# Fitting an antibody Fv to a STAS domain

The chemical problem on this STAS domain-containing protein from Planctomycetota is that greasy and charged groups sit side by side. A binder has to cover exposed leucines and a tryptophan without stranding the neighboring arginines and carboxylates away from water. All structures and binding outcomes here are computed, not measured.

Target: MPLNTWSDDILIAELSDEPMFSEDMDGLLQRLEESVKSEESIPNIIVDLKSVATVNSSNLGALLKLRTTLGQNDRRILICSVSDGVWTALLATGLDRVFAFSEDVTTALAMLQLEG

Starting Fv: VH: QVQLQESGPGLVKPSETLSLTCTVSGGSSSLSDYSWGWIRQPPGKGLEWIGSIYRDGFALYNPSLKSRVTISVDTSKNQFSLKMNSMTAADTAVYYCAREPVGSRGGSYRPGHGFIDYWGQGTLVTVSS VL: QSALTQPPSVSGAPGQRVAISCTGSSANEVVIDLVHWYQQLPRTAPKLLIYGSKKRPSGVPDRFSGSQSGTSASLVITGLQPEDEADYFCQSLDVSLQATVFGTGTKVTVL

Computed backbone of the complex, before any changes:
């Protein structure tokens, strides 16, 4: 699972096309649910889509569940490095209006640090 | 201060096509930061989203209306339009145009877009008898 | 059936607190933690009241606030004033329809 802990507060999730997208998202969601149950600290999450060319409705549903889980724990999600194909899927579903976006991981890191 | 103004006929015969135009005025609005919506409200009833369009012509439609609705944008005139075919008495409503702030994939750091920050006055469209 | 249900009416005396619920249907997948609210005074267009669940645009009094719990969002008006008598609508995204949806609307009456 390509997860990078940048700090105690920030986790970078590097996703890839199926089948790894679903496997990695399931693992991430399960890890977060365990941390919530155990009252452990929850990081803000940057989702890096640099290696993702396409998404399906299940993938978008998993991202939405991740957003909901983080929001319930006063944490943020930022989605970055979005390709044309993925952006088209977000527009067609209206989810472009739901998620926060950044150009790349570097910009997302800077944004989260300024807002603390 | 941006203003939106609906224009078009107030009366449409059954089975005919409604055409409405929304003119955007006020200051130097950037069309790329917004999508543009149409919403309707039958008399004494709630609000129904019809559809929205981005500056580049990409449009989203309410699935229940999609087969008979077309939304278009004319950036040279700061206008966007609604065309709705096959009108019936059930389509009698006040029609509003709307501005919707949008983010971009490289620049919307905060969630919570898709709301309507400015509404037109609304125009009543009656489908006769 | 509406994807977002609101009570048809609520009422309160001046100075009191009223709350308007906005509840997602079990048959639909509404993004209930991202809800926008509109006030519609009689015979006027709706006006943005709350966006992003709890943010107020400039000019909206702080007696209006938004919150979310479970499958429901709420608009709260504290210190109710006669000018708050209006219809109130919530709005969100229905994921299953891939469409913007409005709540059924609530008439607030000031006694």
């Amino acid at each position: 699972m390509p997860l990078n802990t940048w700090s105690d507060d920030i986790l970078i999730a590097e996703l890839s096309d199926e089948p790894m997208f679903s496997e990695d998202m399931d693992g991430l969601l399960q890890r977060l649910e365990e941390s919530v149950k155990s009252e452990e600290s929850i990081p803000n999450i940057i989702v890096d889509l640099k290696s993702v060319a396409t998404v399906n409705s299940s993938n978008l549903g998993a991202l939405l569940k991740l957003r909901t889980t983080l929001g319930q724990n006063d944490r943020r999600i930022l989605i970055c490095s979005v390709s044309d194909g993925v952006w088209t899927a977000l527009l067609a579903t209206g989810l472009d209006r739901v998620f926060a976006f950044s150009e790349d991981v570097t910009t997302a890191l800077a944004m989260l640090q300024l807002e603390g | 201060q941006v203003q939106l103004q609906e224009s078009g006929p107030g009366l449409v015969k059954p089975s005919e096509t409604l055409s409405l135009t929304c003119t955007v005025s006020g200051g130097s609005s950037s069309l790329s930061d917004y999508s543009w919506g149409w919403i309707r409200q039958p008399p004494g009833k709630g609000l129904e989203w019809i559809g929205s369009i981005y500056r580049d012509g990409f449009a989203l439609y309410n699935p229940s209306l999609k087969s008979r609705v077309t939304i278009s944008v004319d950036t040279s005139k700061n206008q966007f339009s609604l065309k709705m075919n096959s009108m019936t008495a059930a389509d009698t409503a006040v029609y509003y145009c709307a501005r919707e702030p949008v983010g971009s994939r490289g620049g919307s750091y905060r969630p919570g877009h898709g709301f309507i920050d400015y509404w037109g006055q609304g125009t009543l469209v009656t489908v006769s008898s | 059936q509406s994807a977002l249900t609101q009570p048809p009416s609520v009422s309160g005396a001046p100075g009191q607190r009223v709350a308007i619920s906005c509840t997602g249907s079990s048959a639909n997948e509404v993004v209930i933690d991202l809800v926008h609210w509109y006030q519609q005074l009689p015979r006027t267009a709706p006006k943005l009241l709350i966006y992003g669940s709890k943010k107020r645009p400039s000019g909206v009094p702080d007696r209006f606030s938004g919150s979310q719990s479970g499958t429901s969002a709420s608009l709260v008006i504290t210190g109710l004033q006669p000018e708050d008598e209006a219809d109130y609508f919530c709005q969100s995204l229905d994921v299953s329809l891939q469409a913007t949806v409005f709540g059924t609307g609530t008439k607030v009456t000031v006694l």

H: and L: mark the binder's heavy and light chains, each numbered sequentially; unprefixed residues belong to the target. Each candidate is built on and compared with the template, the best design so far.

## Candidate 1

Where tyrosine goes in place of H:Phe58 (CDR-H2) and leucine in place of L:Gln98 (CDR-L3), predicted affinity slips. The ring keeps Ala92 but trades Leu91 for Thr88, while the leucine keeps Thr93 and adds Leu95. Elsewhere, the hydrogen bond to Asp96 passes from H:Tyr54 to the H:Gly103 backbone, and H:Leu60 and L:Val31 lose their packing. Neither edit can be blamed alone, and both are dropped.

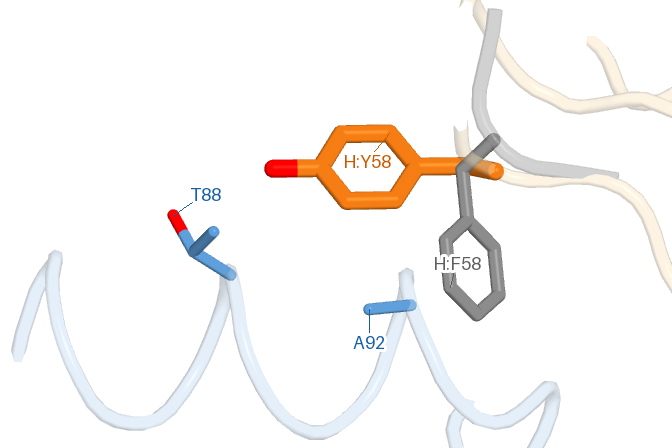
Tyrosine in place of H:Phe58 near Thr88 and Ala92, with the old binder overlaid on the new pose (old side chain gray, new orange, target blue). Dashes in these pictures mark polar contacts in a single prediction; only those that persist from model to model count as bonds in the text.

## Candidate 2

Next come histidine in place of H:Tyr54 (CDR-H2) and tryptophan in place of H:Gly103 (CDR-H3). Predicted affinity: sharply worsened. The tyrosine packed on Leu91 and hydrogen-bonded to Asp96, and the glycine grazed Trp87, but the variant finds no reliable binding position. An indole may not fit where glycine sat, though the pairing leaves that unproven.

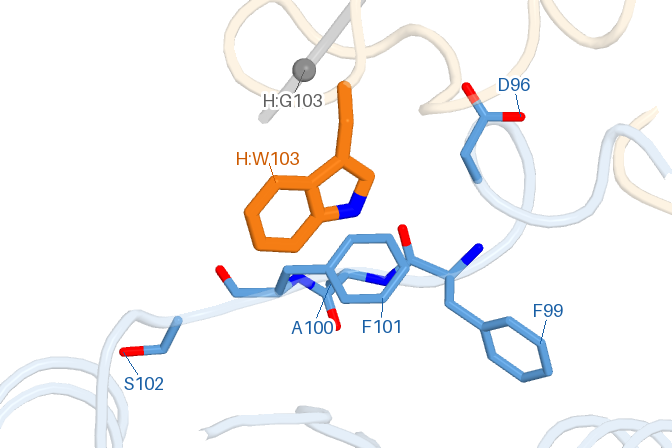
Tryptophan in place of H:Gly103, overlaid on the earlier pose near Asp96 and Phe99 through Ser102.

## Candidate 3

Histidine in place of H:Tyr54, with serine in place of H:Gly107 (CDR-H3), improves predicted binding. The smaller ring keeps Leu91 and gives up Asp96, while the serine brushes Phe101 and Ser102. H:Asp56 now hydrogen-bonds to Trp87 and packs on Leu91, H:Phe58 reaches Thr88, and H:Ser35 loses its bond to Arg97. CDR-H2 seems better seated on the helix, though the edits share the credit. This becomes the template, and its tolerance of histidine casts suspicion on candidate 2's tryptophan.

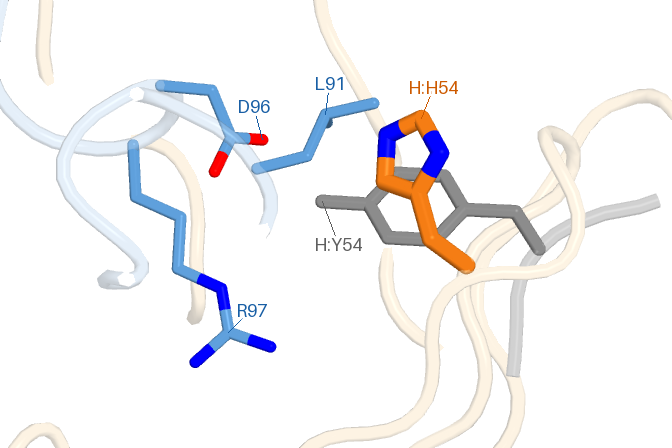
Histidine in place of H:Tyr54, with Leu91, Asp96 and Arg97.

## Candidate 4

With leucine in place of H:Arg110 (CDR-H3), the predicted hold is far looser than the template's. The arginine formed a salt bridge with Glu115 while sitting near the like-charged Arg76; with leucine, no trustworthy complex emerges. Losing the bridge, or the arginine's influence on loop shape, may outweigh any relief from repulsion.

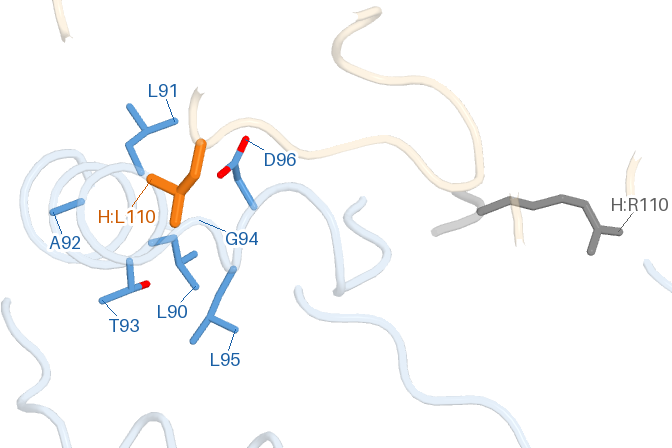
Leucine in place of H:Arg110, overlaid on the earlier pose with Leu90 through Asp96.

## Candidate 5

For phenylalanine in place of L:Leu93 (CDR-L3), predicted binding is higher. Leucine only skimmed Thr93, Gly94, Leu95 and Val98, whereas the ring packs against Gly94, Arg97 and Val98. A flat aromatic face plausibly suits the exposed backbone at a glycine. L:Val95 also gains Leu95, L:Leu34 loses Val98, and H:Arg110 no longer crowds Arg76. The edit joins the template.

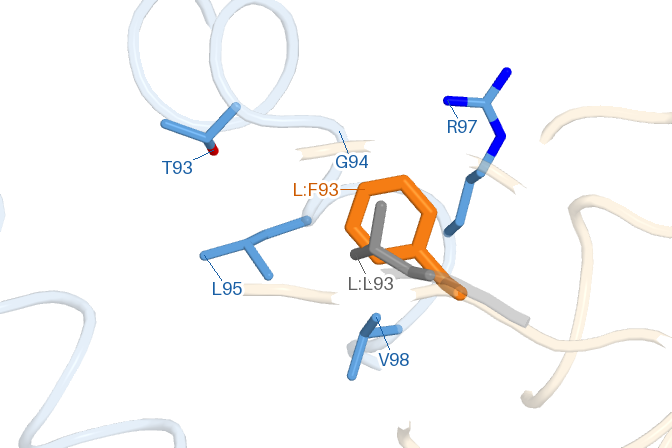
Phenylalanine in place of L:Leu93, with Thr93, Gly94, Leu95, Arg97 and Val98.

## Candidate 6

This candidate has serine in place of H:Asp56 (CDR-H2) and lysine in place of H:Tyr109 (CDR-H3). Predicted verdict: a roughly equivalent binder. Serine loses the Trp87 hydrogen bond and only brushes Leu91. H:Tyr109, which touched the target in the starting design, has no stable partner by now, and lysine finds none either. The template stays.

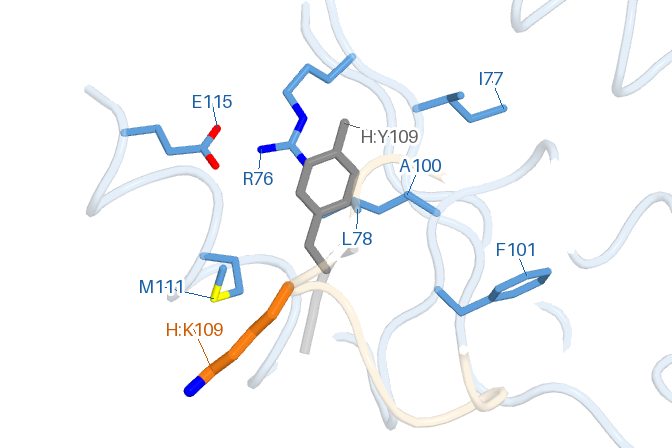
Lysine in place of H:Tyr109, with target residues including Arg76, Phe101, Met111 and Glu115.

## Candidate 7

Where isoleucine goes in place of H:Ser107 and leucine in place of L:Gln98, modelled affinity falls. The serine's light touch on Phe101 and Glu103 disappears, while leucine simply retains glutamine's packing on Thr93. H:Leu60 gains Gly94, and H:Asp56 loses its Trp87 bond. Both candidates carrying L:Leu98 have now lost ground, but neither isolates it.

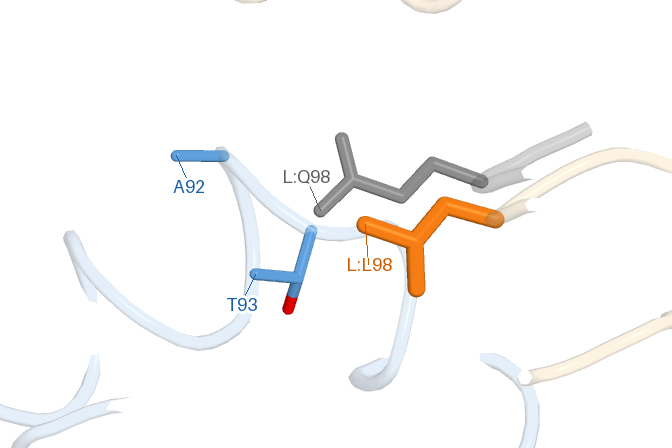
Leucine in place of L:Gln98, beside Ala92 and Thr93.

## Candidate 8

Now phenylalanine goes in place of L:Val95 (CDR-L3). Predicted affinity: worsened. The ring keeps valine's partners, Leu64 and Leu95, and adds Leu60 and Gly61, while L:Phe93 also picks up Leu95. The added contacts don't explain the loss; perhaps the extra bulk strains the fit. Valine stays.

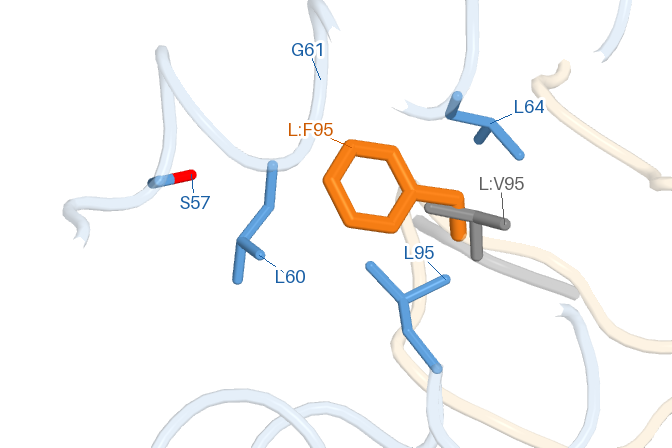
Phenylalanine in place of L:Val95, with Ser57, Leu60, Gly61, Leu64 and Leu95.

## Candidate 9

Aspartate in place of H:Leu60 (CDR-H2) greatly weakens predicted binding. Packing on Thr93 gives way to a salt bridge with Arg97. Meanwhile, L:Phe93 trades Arg97 for Leu95, and L:Val95 loses Leu95. The ion pair probably cannot repay the cost of desolvating a carboxylate and disturbing the neighboring packing.

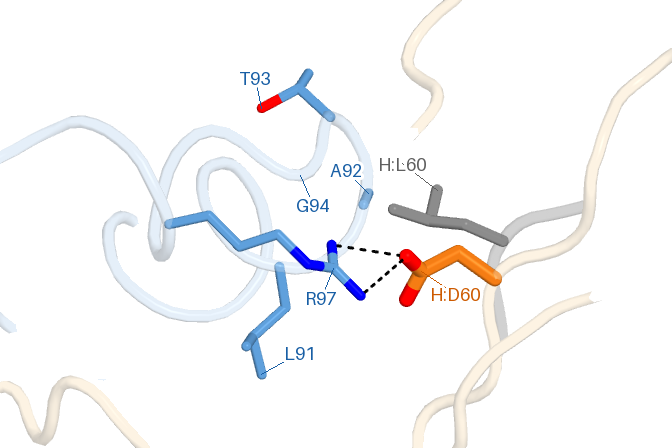
Aspartate in place of H:Leu60, with Leu91 through Gly94 and Arg97.

## Candidate 10

With glutamate in place of H:Asp56, the predicted hold is neither firmer nor looser than the template's. Both acids hydrogen-bond to Trp87 and pack on Leu91, so there appears to be room for the extra methylene. Aspartate stays.

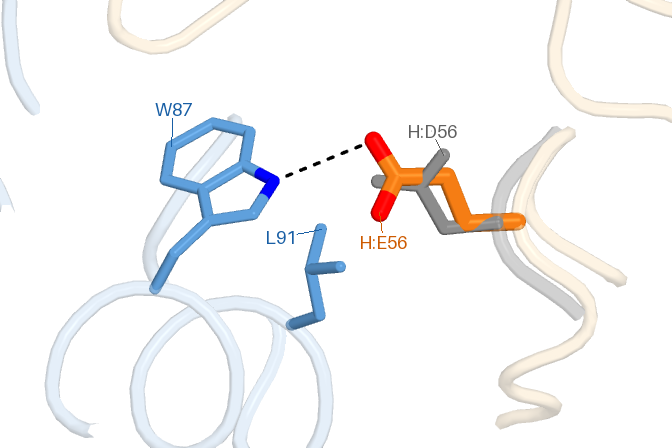
Glutamate in place of H:Asp56, beside Trp87 and Leu91.

## Candidate 11

For serine in place of H:Asp56, this time alone, predicted binding is steady. The Trp87 bond goes and the Leu91 contact fades at no evident cost, perhaps because water serves these polar groups about as well. It also suggests that candidate 6's lysine was neutral. The template is unchanged.

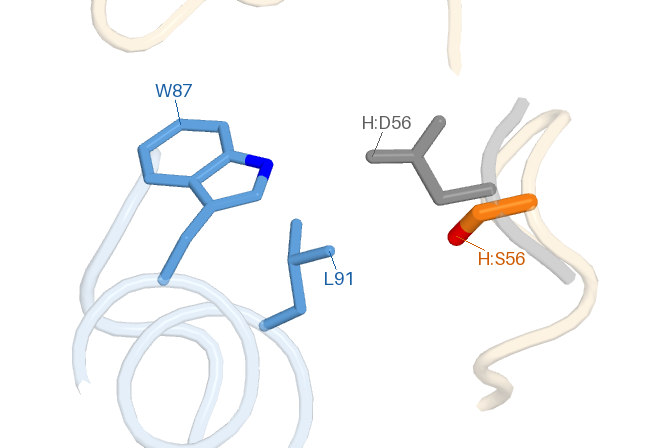
Serine in place of H:Asp56, beside Trp87 and Leu91.

## Candidate 12

Here tyrosine goes in place of L:Val95. Predicted verdict: a badly impaired binder. Tyrosine still packs on Leu64 and Leu95, but the Fv sits differently on the target. With both aromatics faring worse than valine, I infer that this spot prefers a compact side chain, and that the hydroxyl may add a further penalty.

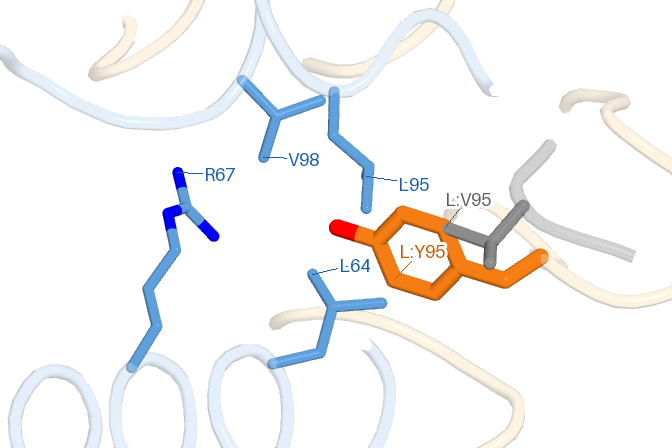
Tyrosine in place of L:Val95, with Leu64, Arg67, Leu95 and Val98.

## Candidate 13

Where arginine goes in place of H:Tyr109, predicted affinity climbs. Tyrosine had no stable partner, but arginine forms a salt bridge with Asp84, hydrogen-bonds to the backbone of Val82 and Ser83, and packs on Trp87, the niche H:Arg105 filled in the starting design. H:Ser104 and H:Gly106 gain hydrogen bonds to the backbones of Phe101 and Glu103, respectively, and H:Ser107 packs on Phe101.

Lysine brought the same charge without a gain, so the flat guanidinium and its multiple hydrogen-bond donors probably matter. This is the new template.

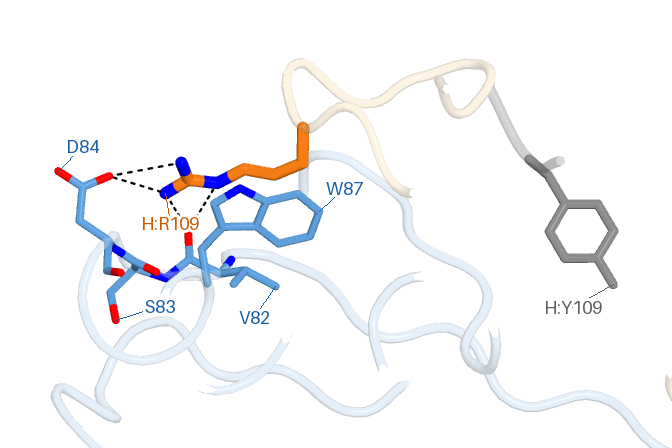
Arginine in place of H:Tyr109 near Val82, Ser83, Asp84 and Trp87, with the old binder overlaid on the new pose.

## Candidate 14

Alanine goes in place of H:Gly112 (CDR-H3). Computed affinity: worsened. Glycine's backbone hydrogen bond to Asp96 disappears, and alanine makes no lasting contact, although H:Glu100 gains a salt bridge with Arg97. The loop may need a backbone conformation that a methyl group disfavors, so glycine stays.

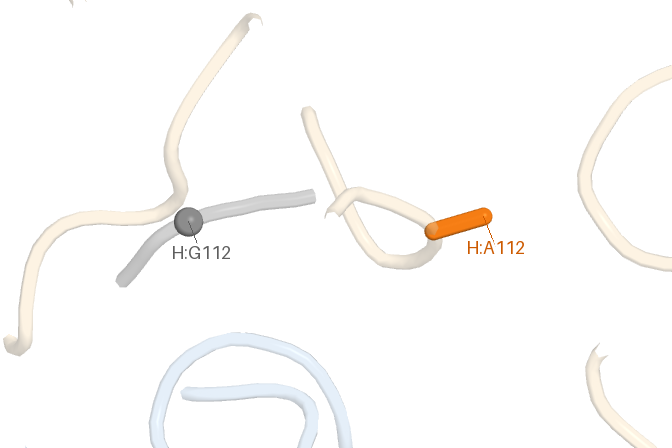
Alanine in place of H:Gly112, with the old binder overlaid on the new pose and no target residue near enough to draw.

## Candidate 15

Tyrosine in place of H:His54, with tryptophan in place of L:Asp33 (CDR-L1), severely weakens predicted binding. Histidine's packing on Leu91 and aspartate's salt bridge with Arg67 both vanish, neither new ring finds a stable partner, and the Fv changes position. Losing the bridge is a plausible cause, but the edits cannot be separated.

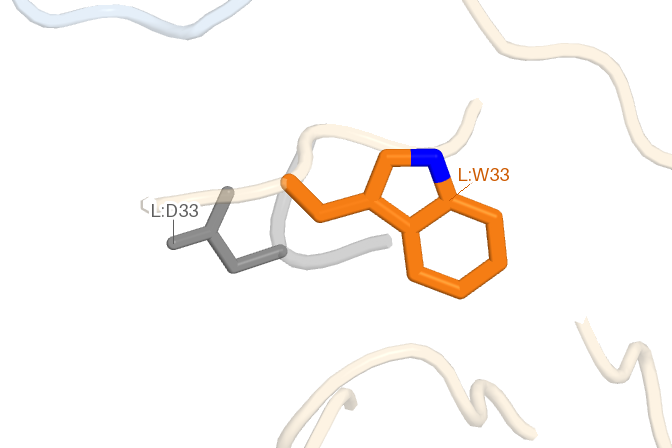
Tryptophan in place of L:Asp33, with the old binder overlaid on the new pose and no target residue near enough to draw.

## Candidate 16

With asparagine in place of H:Ser107, the predicted hold roughly matches the template's. Asparagine keeps Ser102 but loses Phe101, and H:Ser104 loses its bond to the Phe101 backbone. Those contacts seem individually expendable, and serine stays.

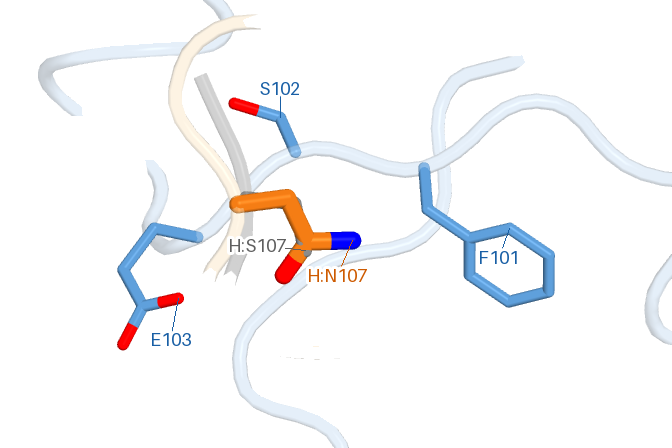
Asparagine in place of H:Ser107, with Phe101, Ser102 and Glu103.

## What this target wants

The best design is candidate 13, which carries H:His54, H:Ser107, H:Arg109 and L:Phe93. It is predicted to bind far better than the starting Fv, with a confidently modelled interface.

Final Fv: VH: QVQLQESGPGLVKPSETLSLTCTVSGGSSSLSDYSWGWIRQPPGKGLEWIGSIHRDGFALYNPSLKSRVTISVDTSKNQFSLKMNSMTAADTAVYYCAREPVGSRGSSRRPGHGFIDYWGQGTLVTVSS VL: QSALTQPPSVSGAPGQRVAISCTGSSANEVVIDLVHWYQQLPRTAPKLLIYGSKKRPSGVPDRFSGSQSGTSASLVITGLQPEDEADYFCQSFDVSLQATVFGTGTKVTVL

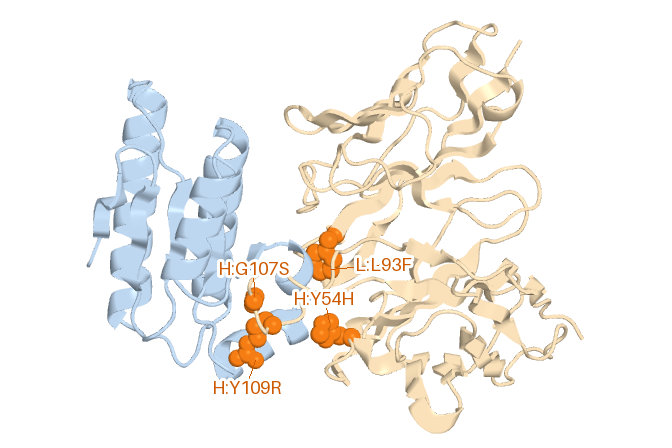
The final complex, with the target pale blue, the binder pale orange and side chains that differ from the start as orange spheres.

The predictions favor two features most clearly: an arginine at H:109, engaging Asp84, Trp87 and the Val82–Ser83 backbone, and a phenylalanine at L:93, lying against Gly94, Arg97 and Val98. Around them, they favor a compact hydrophobe at L:95 for Leu64 and Leu95, a nonpolar H:60 against Thr93, and glycine at H:112 for the backbone bond to Asp96.

H:His54 and H:Phe58 cover Leu91, and L:Asp33 pairs with Arg67. These look worth keeping, though none was edited alone. H:Arg110 also seems worth keeping, despite having no clear contact in the final complex. There is latitude at H:56 (aspartate, glutamate or serine) and H:107 (serine or asparagine).

The models argue against aromatics at L:95, aspartate at H:60, leucine at H:110, alanine at H:112 and, less certainly, tryptophan at H:103 or L:33. On this surface, they favor an added contact or salt bridge only when the surrounding fit survives it.